Designing a minibinder for the cobalamin biosynthesis protein CbiX

The surface this minibinder covers on CbiX, a cobalamin biosynthesis protein from Hydrogenophilus, draws on helices, loops and a little strand. Much of it is aromatic or aliphatic, with histidines, charged side chains and exposed backbone alongside.

Target sequence: MTATNHTAPHPEPTPRRALVLFAHGARNPEWAEPLRYAQSVLSERLPDHTVTVAFLEFLSPTLTEAVMELAPTHSEIVIVPWFVAEGGHLQRDLPQLVNNLATRYPAVQFSCFPPIGTLEPVIRAIADAVVATLSAS

Starting binder, 65 residues: SEEEKEEEIEELEEEAQALWNLIQHLQKQAKSGKLSPEQEETAQFIIAILLSSFAYILDEIEELQ

Folding the sequences together gives this model.
Amino acid sequence: MTATNHTAPHPEPTPRRALVLFAHGARNPEWAEPLRYAQSVLSERLPDHTVTVAFLEFLSPTLTEAVMELAPTHSEIVIVPWFVAEGGHLQRDLPQLVNNLATRYPAVQFSCFPPIGTLEPVIRAIADAVVATLSAS
Amino acid sequence: SEEEKEEEIEELEEEAQALWNLIQHLQKQAKSGKLSPEQEETAQFIIAILLSSFAYILDEIEELQ
């Protein structure tokens, strides 16, 4: 006896895309709370994406762990580094890590934003916060 | 050299202090009840960015010591 798949047309799959908010992590898990809030907001605004968080150190999941969970069911993974800027070893290490993941999961298209703090709208939002701080004093 | 490490640590500590000051101020503002929902959202996104970079710098300082 053989198992048969139904021949009915499958609903055409929406391209499954994932957005990974990638941060350093911290020993104090409360420091991740603002990022988890950002995750919830982005999930509401991007219902056609899976929005998850991942960490370089101290907290789970790591970027590798997050990708391992997503890759079986997603065709595209976009990594958004949640940092002010590129610095230190991250500037070299993150592209290498993403390239290694792309090699491990060839069916997945990977892309990686520059650090989100370098994006013009984010820079303007930070400047507005600084100005508001000085005005409130 | 030990002198180069001490200078690097001092620069990292100054950067970390600046980030921490801004983080604490934004957290206070977010808890104040005075921000609109949109402003609170923006503050949390910014706090997440700053905390991530702050944690990275602290980890670098720890590695140098």
């Amino acid at each position: 006896m053989t198992a048969t798949n139904h021949t009915a047309p499958h609903p055409e799959p929406t391209p499954r895309r994932a957005l990974v908010l990638f941060a350093h992590g911290a020993r104090n898990p409360e420091w991740a709370e603002p990022l988890r809030y950002a995750q919830s907001v982005l999930s509401e605004r991007l219902p056609d994406h899976t929005v998850t968080v991942a960490f370089l150190e101290f907290l789970s999941p790591t970027l590798t762990e997050a990708v391992m969970e997503l890759a079986p069911t997603h065709s595209e993974i976009v990594i958004v580094p949640w940092f002010v800027a590129e610095g230190g070893h991250l500037q070299r290490d993150l592209p290498q890590l993403v390239n290694n993941l792309a090699t491990r999961y060839p069916a997945v298209q990977f892309s990686c934003f520059p650090p989100i703090g370098t994006l013009e709208p984010v820079i303007r939002a930070i400047a507005d916060a600084v100005v508001a701080t000085l005005s409130a004093s | 050299s030990e002198e180069e490490k001490e200078e690097e640590i001092e620069e990292l500590e100054e950067e970390a202090q600046a980030l921490w000051n801004l983080i604490q101020h934004l957290q206070k503002q977010a808890k104040s009840g005075k921000l609109s929902p949109e402003q609170e959202e923006t503050a949390q996104f910014i706090i997440a960015i700053l905390l991530s970079s702050f944690a990275y710098i602290l980890d670098e300082i720890e590695e140098l010591q």

The binder's second helix runs from the target's Arg45, past Pro34 and the loop carrying Trp82, Phe83 and Val84, toward His24 and Arg27. Every structure and outcome here is computed, with nothing measured in a lab. Each mutant changes the parent, the best binder design so far, and replaces it only if predicted to be better.

Is the mutant with phenylalanine 45 to valine, isoleucine 46 to methionine and isoleucine 49 to methionine a stronger binder?

Prediction: No, much weaker. The binder's Phe45 spans the target's Ala38, Val41, Leu42 and Trp82, whereas valine reaches only Trp82. Both methionines keep hydrophobic contacts, so the missing ring is a plausible cause, though it is not tested alone.

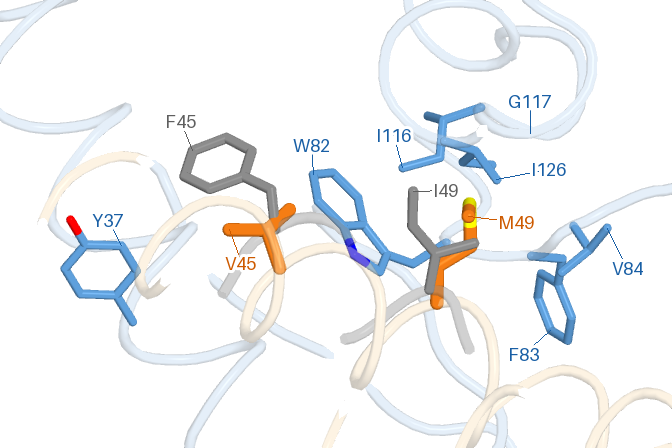
Isoleucine 49 to methionine and phenylalanine 45 to valine, with old side chains gray, new ones orange and target residues, including Trp82 and Ile116, blue. Throughout, dashed lines are the polar contacts of just the one model drawn; only those that persist from model to model count as bonds in the text.

Do isoleucine 49 to tryptophan and leucine 51 to methionine bring a gain, a loss or no change in binding?

Prediction: A large loss. The parent's Ile49 nestles among the target's Trp82, Phe83, Val84 and Ile116. Tryptophan may be too bulky there, but the mutant cannot be placed reliably enough to tell.

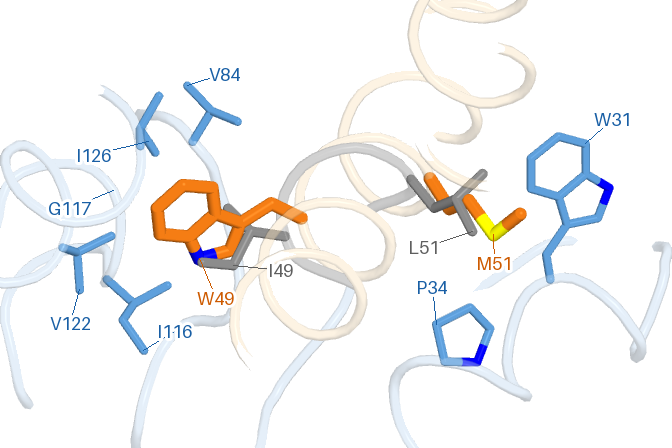
Isoleucine 49 to tryptophan and leucine 51 to methionine, with target Trp31, Val84 and Ile116.

Do isoleucine 47 to serine and tyrosine 56 to phenylalanine push affinity up or down?

Prediction: Far down. Serine still meets the target's Pro34, but phenylalanine lacks the hydroxyl that hydrogen-bonds to the target backbone at Gly87, His89 and Leu90. The binder's Ser52 also loses its bond to the backbone of target Trp82. Either change could be responsible.

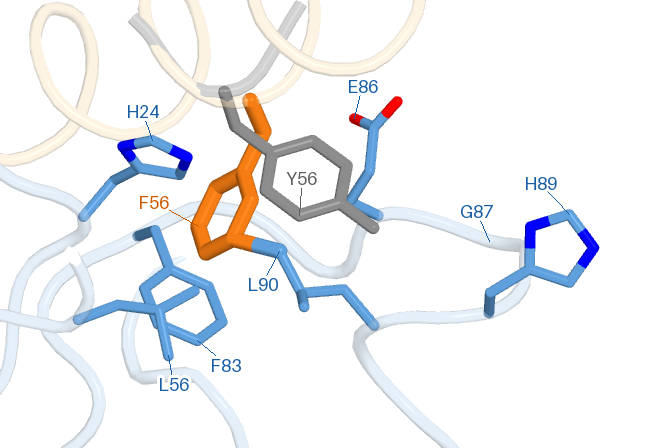
Tyrosine 56 to phenylalanine, with target His24, Gly87, His89 and Leu90.

Are leucine 19 to tyrosine, tyrosine 56 to leucine and aspartate 59 to serine worth making?

Prediction: Probably, as binding is expected to improve. Tyr19 brings the binder's first helix against target Val84. Leucine gives up tyrosine's hydrogen bonds but lies against the target's His24, Phe83, His89 and Leu90. Serine removes a negative charge near target Glu57, which may ease repulsion. All three changes pass together into the new parent.

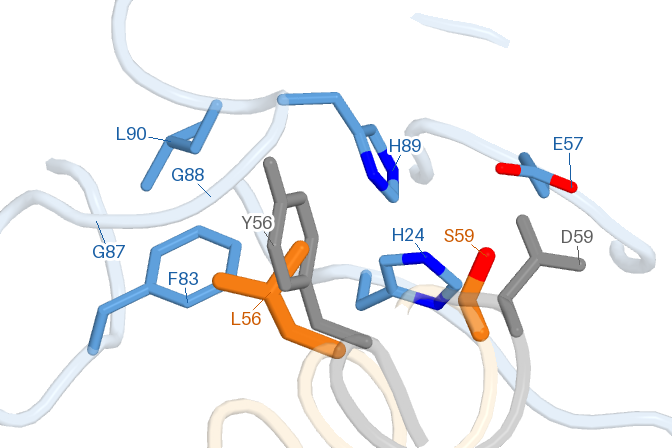
Tyrosine 56 to leucine and aspartate 59 to serine, with target His24, Glu57 and Leu90.

Does the mutant with alanine 43 to serine, leucine 51 to histidine and alanine 55 to methionine bind more tightly?

Prediction: No, far less tightly. Histidine hydrogen-bonds to target Trp31 but lacks leucine's contact with Pro34. Methionine reaches target Phe58, while serine stays off the interface. The binder's Glu41 also loses its salt bridge to target Arg45, suggesting that the helix sits differently.

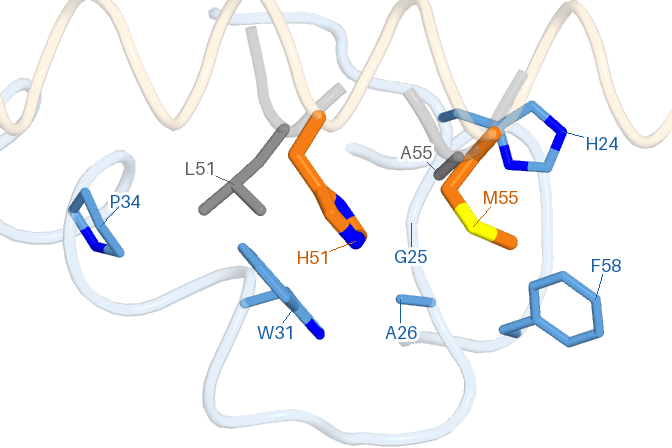
Alanine 55 to methionine and leucine 51 to histidine, with target Trp31, Pro34 and Phe58.

Would you label alanine 48 to serine with leucine 51 to histidine a gain, a loss or neutral?

Prediction: A loss. Serine adds a hydrogen bond to target Trp82 but leaves Leu35. Histidine again misses target Pro34, and the binder's Phe54 and Leu58 come away from target Trp31. The lost hydrophobic contact may outweigh the new bond.

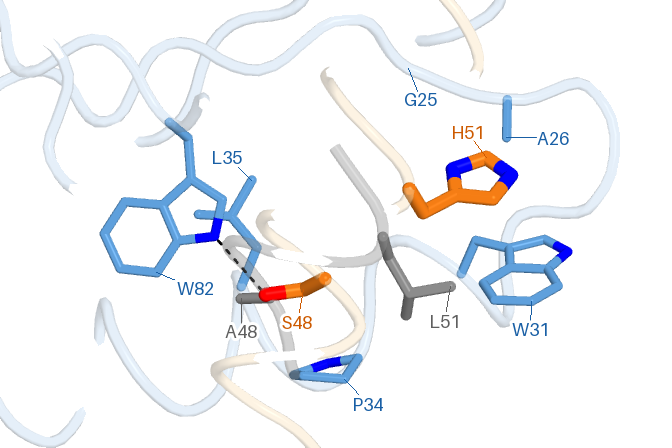
Alanine 48 to serine and leucine 51 to histidine, with target Trp31, Pro34 and Trp82.

Which way does affinity move with isoleucine 49 to alanine, alanine 55 to serine and glutamate 62 to aspartate?

Prediction: Down. Alanine falls short of target Val84, and aspartate, a carbon shorter than glutamate, drops the salt bridge to target Arg27. Serine's new hydrogen bond to the backbone of target Gly25 apparently does not compensate.

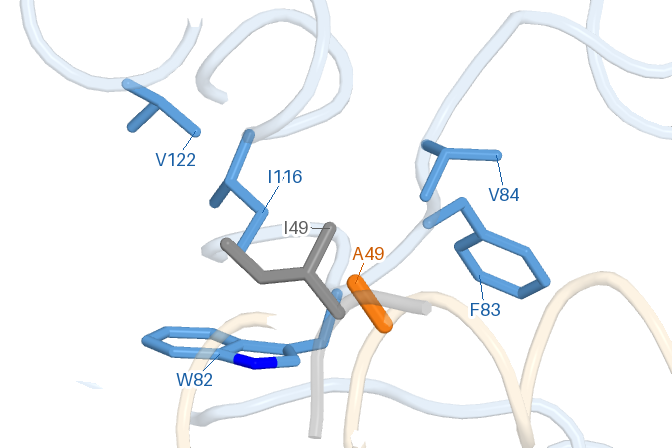
Isoleucine 49 to alanine, with target Trp82, Phe83, Val84 and Ile116.

Is it worth changing glutamate 41 to proline and leucine 51 to valine?

Prediction: Probably not; binding is expected to fall sharply. No dependable bound arrangement emerges. Proline cannot replace glutamate's salt bridge to target Arg45, and both new residues suit a helix less well, which may add to the cost.

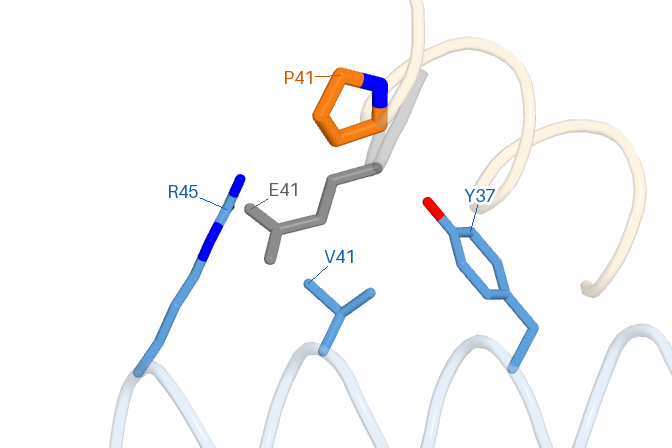
Glutamate 41 to proline, with target Tyr37, Val41 and Arg45.

Do glutamine 44 to methionine, leucine 51 to histidine and alanine 55 to glutamate make a stronger binder?

Prediction: No, a weaker one. Methionine adds contact with target Pro34, and glutamate with target Ala26. Histidine once more lets go of Pro34, while the binder's Phe54 and Leu58 leave target Trp31. This recurring pattern suggests that the patch prefers nonpolar leucine.

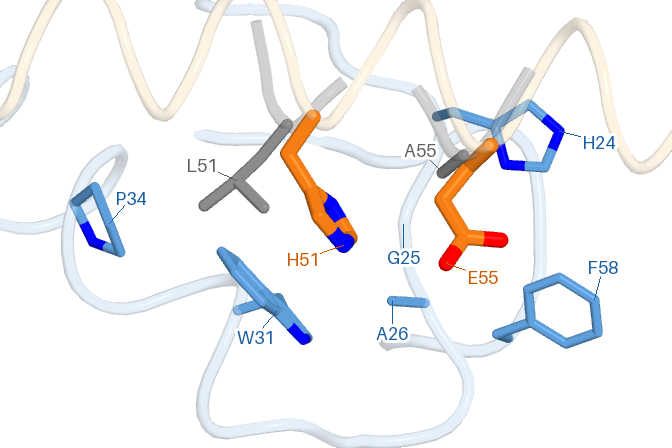
Alanine 55 to glutamate and leucine 51 to histidine, with target Ala26, Trp31 and Pro34.

Is serine 59 to alanine with glutamate 62 to alanine a gain, a loss or neutral?

Prediction: A large loss. The mutant's position on the target is uncertain. The parent's Ser59 only grazes the target, so removing the salt bridge between binder Glu62 and target Arg27 is the more obvious suspect.

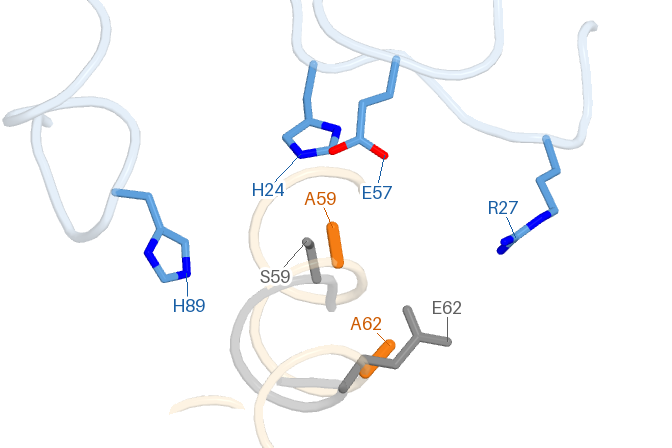
Serine 59 to alanine and glutamate 62 to alanine, with target Arg27 and Glu57.

Does affinity rise or fall with glutamine 44 to aspartate, isoleucine 46 to alanine and alanine 48 to serine?

Prediction: It falls steeply. Serine bonds to target Trp82, but aspartate loses target Tyr37 and alanine loses target Ala125. The salt bridge to target Arg45 also goes. Shortening side chains on both flanks of the helix may leave it poorly supported.

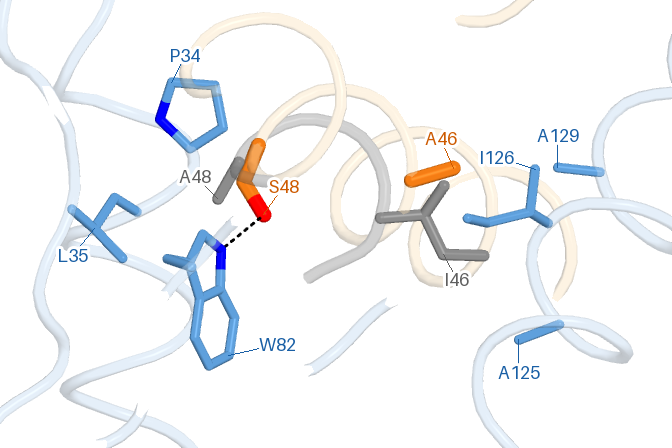
Alanine 48 to serine and isoleucine 46 to alanine, with target Trp82, Ala125 and Ile126.

Would isoleucine 46 to threonine and serine 53 to glutamate pay off?

Prediction: Probably not; much weaker binding is expected. Threonine keeps target Ile126 but loses Ala125. Glutamate preserves serine's hydrogen bond to the backbone of target Val84, yet puts a charge beside hydrophobic residues, where shedding water may be costly.

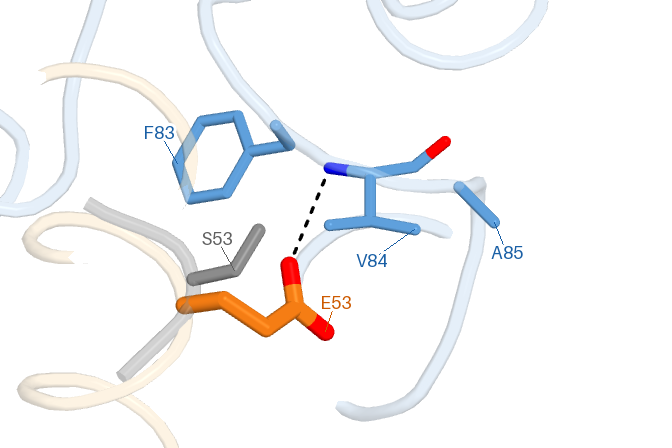
Serine 53 to glutamate, with target Phe83, Val84 and Ala85.

Is binding stronger with alanine 48 to glycine, isoleucine 49 to tyrosine and leucine 56 to isoleucine?

Prediction: No, much weaker. Without a trustworthy model of this complex, only general chemistry offers clues. Glycine may loosen the helix, tyrosine may crowd the pocket by target Ile116, and isoleucine branches closer to the backbone than leucine does.

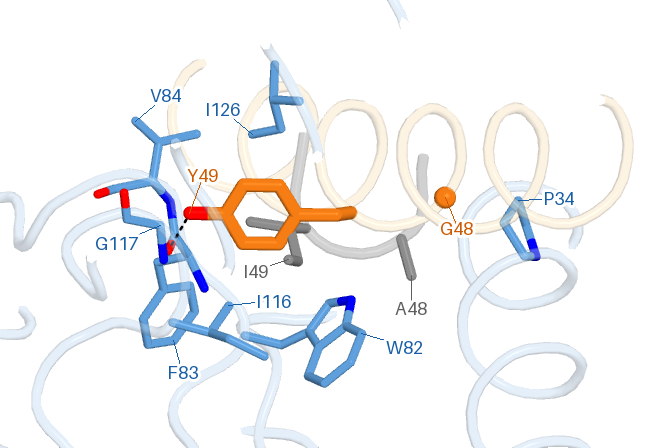
Isoleucine 49 to tyrosine and alanine 48 to glycine, with target Pro34, Trp82 and Ile116.

Gain, loss or neutral: how do phenylalanine 45 to tyrosine, leucine 50 to tryptophan and leucine 56 to phenylalanine fare?

Prediction: A large loss. Every change adds bulk, including at binder positions 45 and 56, which already sit against the target. Crowding is plausible, but the mutant has no reliable placement to confirm it.

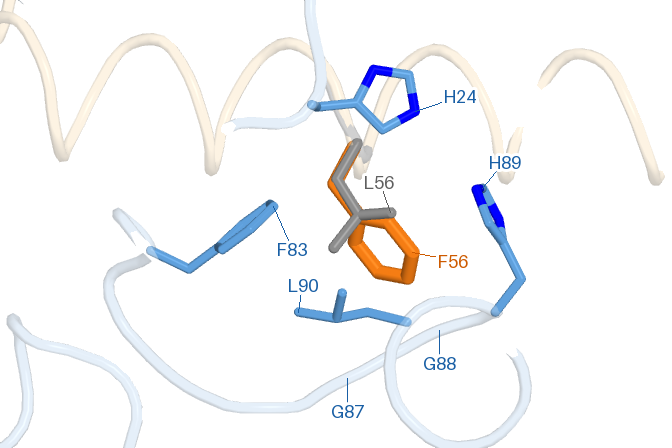
Leucine 56 to phenylalanine, overlaid on the parent's pose, with target His24, Phe83 and Leu90.

Do leucine 26 to phenylalanine, isoleucine 49 to valine and serine 59 to lysine raise or lower affinity?

Prediction: They lower it greatly. Valine may underfill the pocket by target Val84, while the other changes enlarge residues that only skim the surface. The modelled complex is too uncertain to show whether lysine pairs with target Glu57.

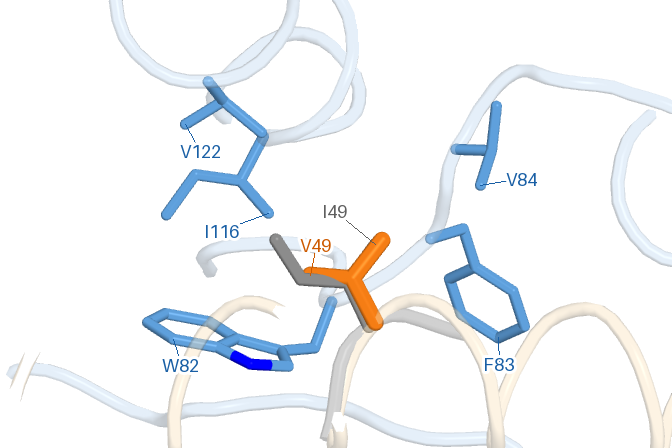
Isoleucine 49 to valine, overlaid on the parent's pose, with target Trp82, Val84 and Ile116.

Are glutamine 44 to methionine and alanine 48 to serine worthwhile?

Prediction: Probably, yes; a gain in binding is expected. Methionine keeps target Tyr37 and extends its nonpolar chain to Pro34. Serine hydrogen-bonds to target Trp82 while retaining Pro34 and Leu35. Each appears earlier in losing mutants, where accompanying changes may have masked a benefit. Both carry forward into the new parent.

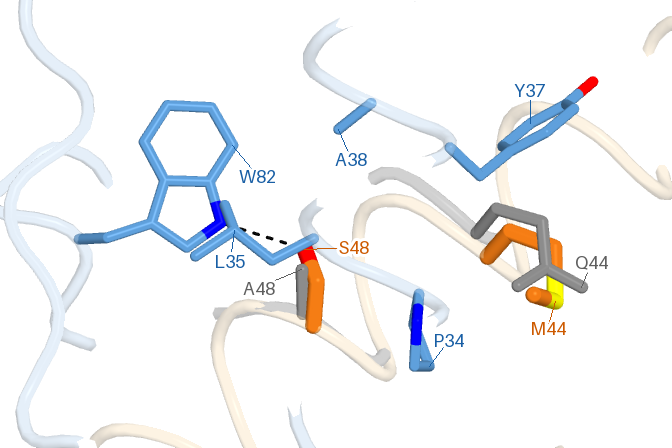
Alanine 48 to serine and glutamine 44 to methionine, with target Pro34, Tyr37 and Trp82.

Is the mutant with phenylalanine 45 to tyrosine and isoleucine 49 to leucine a tighter binder?

Prediction: No, a far weaker one. Tyrosine meets target Tyr37 and Ala38 but abandons Val41, Leu42 and Trp82, perhaps because its hydroxyl suits that greasy site poorly. Leucine loses target Val84, and the salt bridge to target Arg45 breaks.

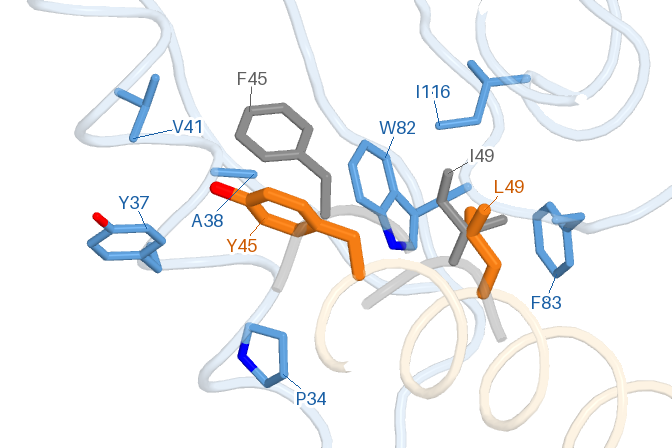
Isoleucine 49 to leucine and phenylalanine 45 to tyrosine, with target Tyr37, Val41 and Trp82.

Do glutamine 27 to arginine and isoleucine 46 to leucine count as a gain, a loss or neutral?

Prediction: Neutral, so the parent stays. Binder position 27 makes no lasting contact either way. Leucine matches isoleucine in size and keeps both Ala125 and Ile126 of the target, which probably explains the tolerance.

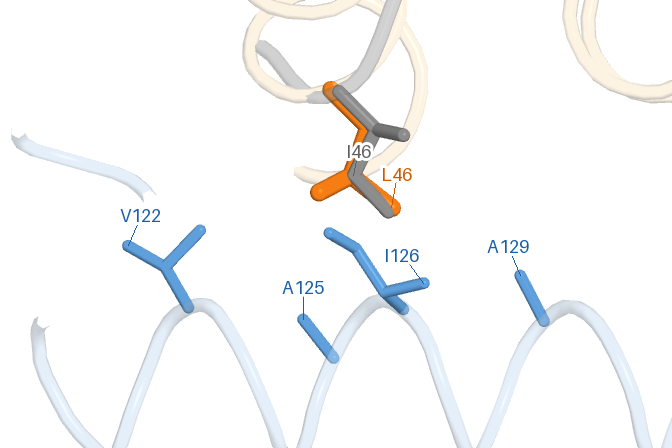
Isoleucine 46 to leucine, with target Ala125 and Ile126.

Do glutamate 41 to phenylalanine and leucine 51 to valine send affinity up or down?

Prediction: Sharply down. Phenylalanine still touches the target's Tyr37 and Val41 but cannot form the salt bridge to Arg45. The shorter valine keeps target Trp31 and loses Pro34. Either loss could matter.

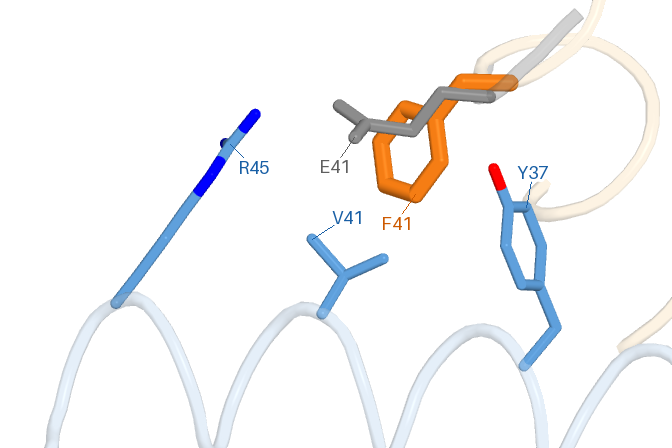
Glutamate 41 to phenylalanine, with target Tyr37, Val41 and Arg45.

The best design overall combines leucine 19 to tyrosine, glutamine 44 to methionine, alanine 48 to serine, tyrosine 56 to leucine and aspartate 59 to serine. It is predicted to bind better than the start, with a confidently modelled interface.

Final sequence: SEEEKEEEIEELEEEAQAYWNLIQHLQKQAKSGKLSPEQEETAMFIISILLSSFALILSEIEELQ

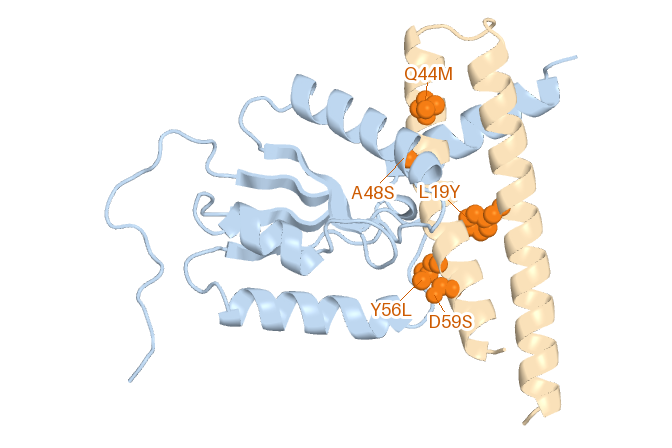
The final complex, with the target pale blue, the binder pale orange and side chains that differ from the start as orange spheres.

The predictions favor a helix with a closely fitted hydrophobic face, although changes made in groups leave each position's role an inference. Binder Phe45 and Ile49 carry the center, around the target's Trp82 to Val84 loop. On the flanks, the binder does best with isoleucine or leucine at 46 against target Ala125 and Ile126, and leucine at 51 across target Trp31 and Pro34. Its Tyr19, Met44 and Leu56 extend the nonpolar contact.

Among polar residues, the predictions favor small serines at binder positions 48, 52 and 53 for hydrogen bonds, an uncharged serine at 59 near target Glu57, and glutamates at 41 and 62 to pair with target Arg45 and Arg27. They argue against removing either salt bridge, reshaping binder positions 45 or 49, shrinking 46, or placing histidine or valine at 51.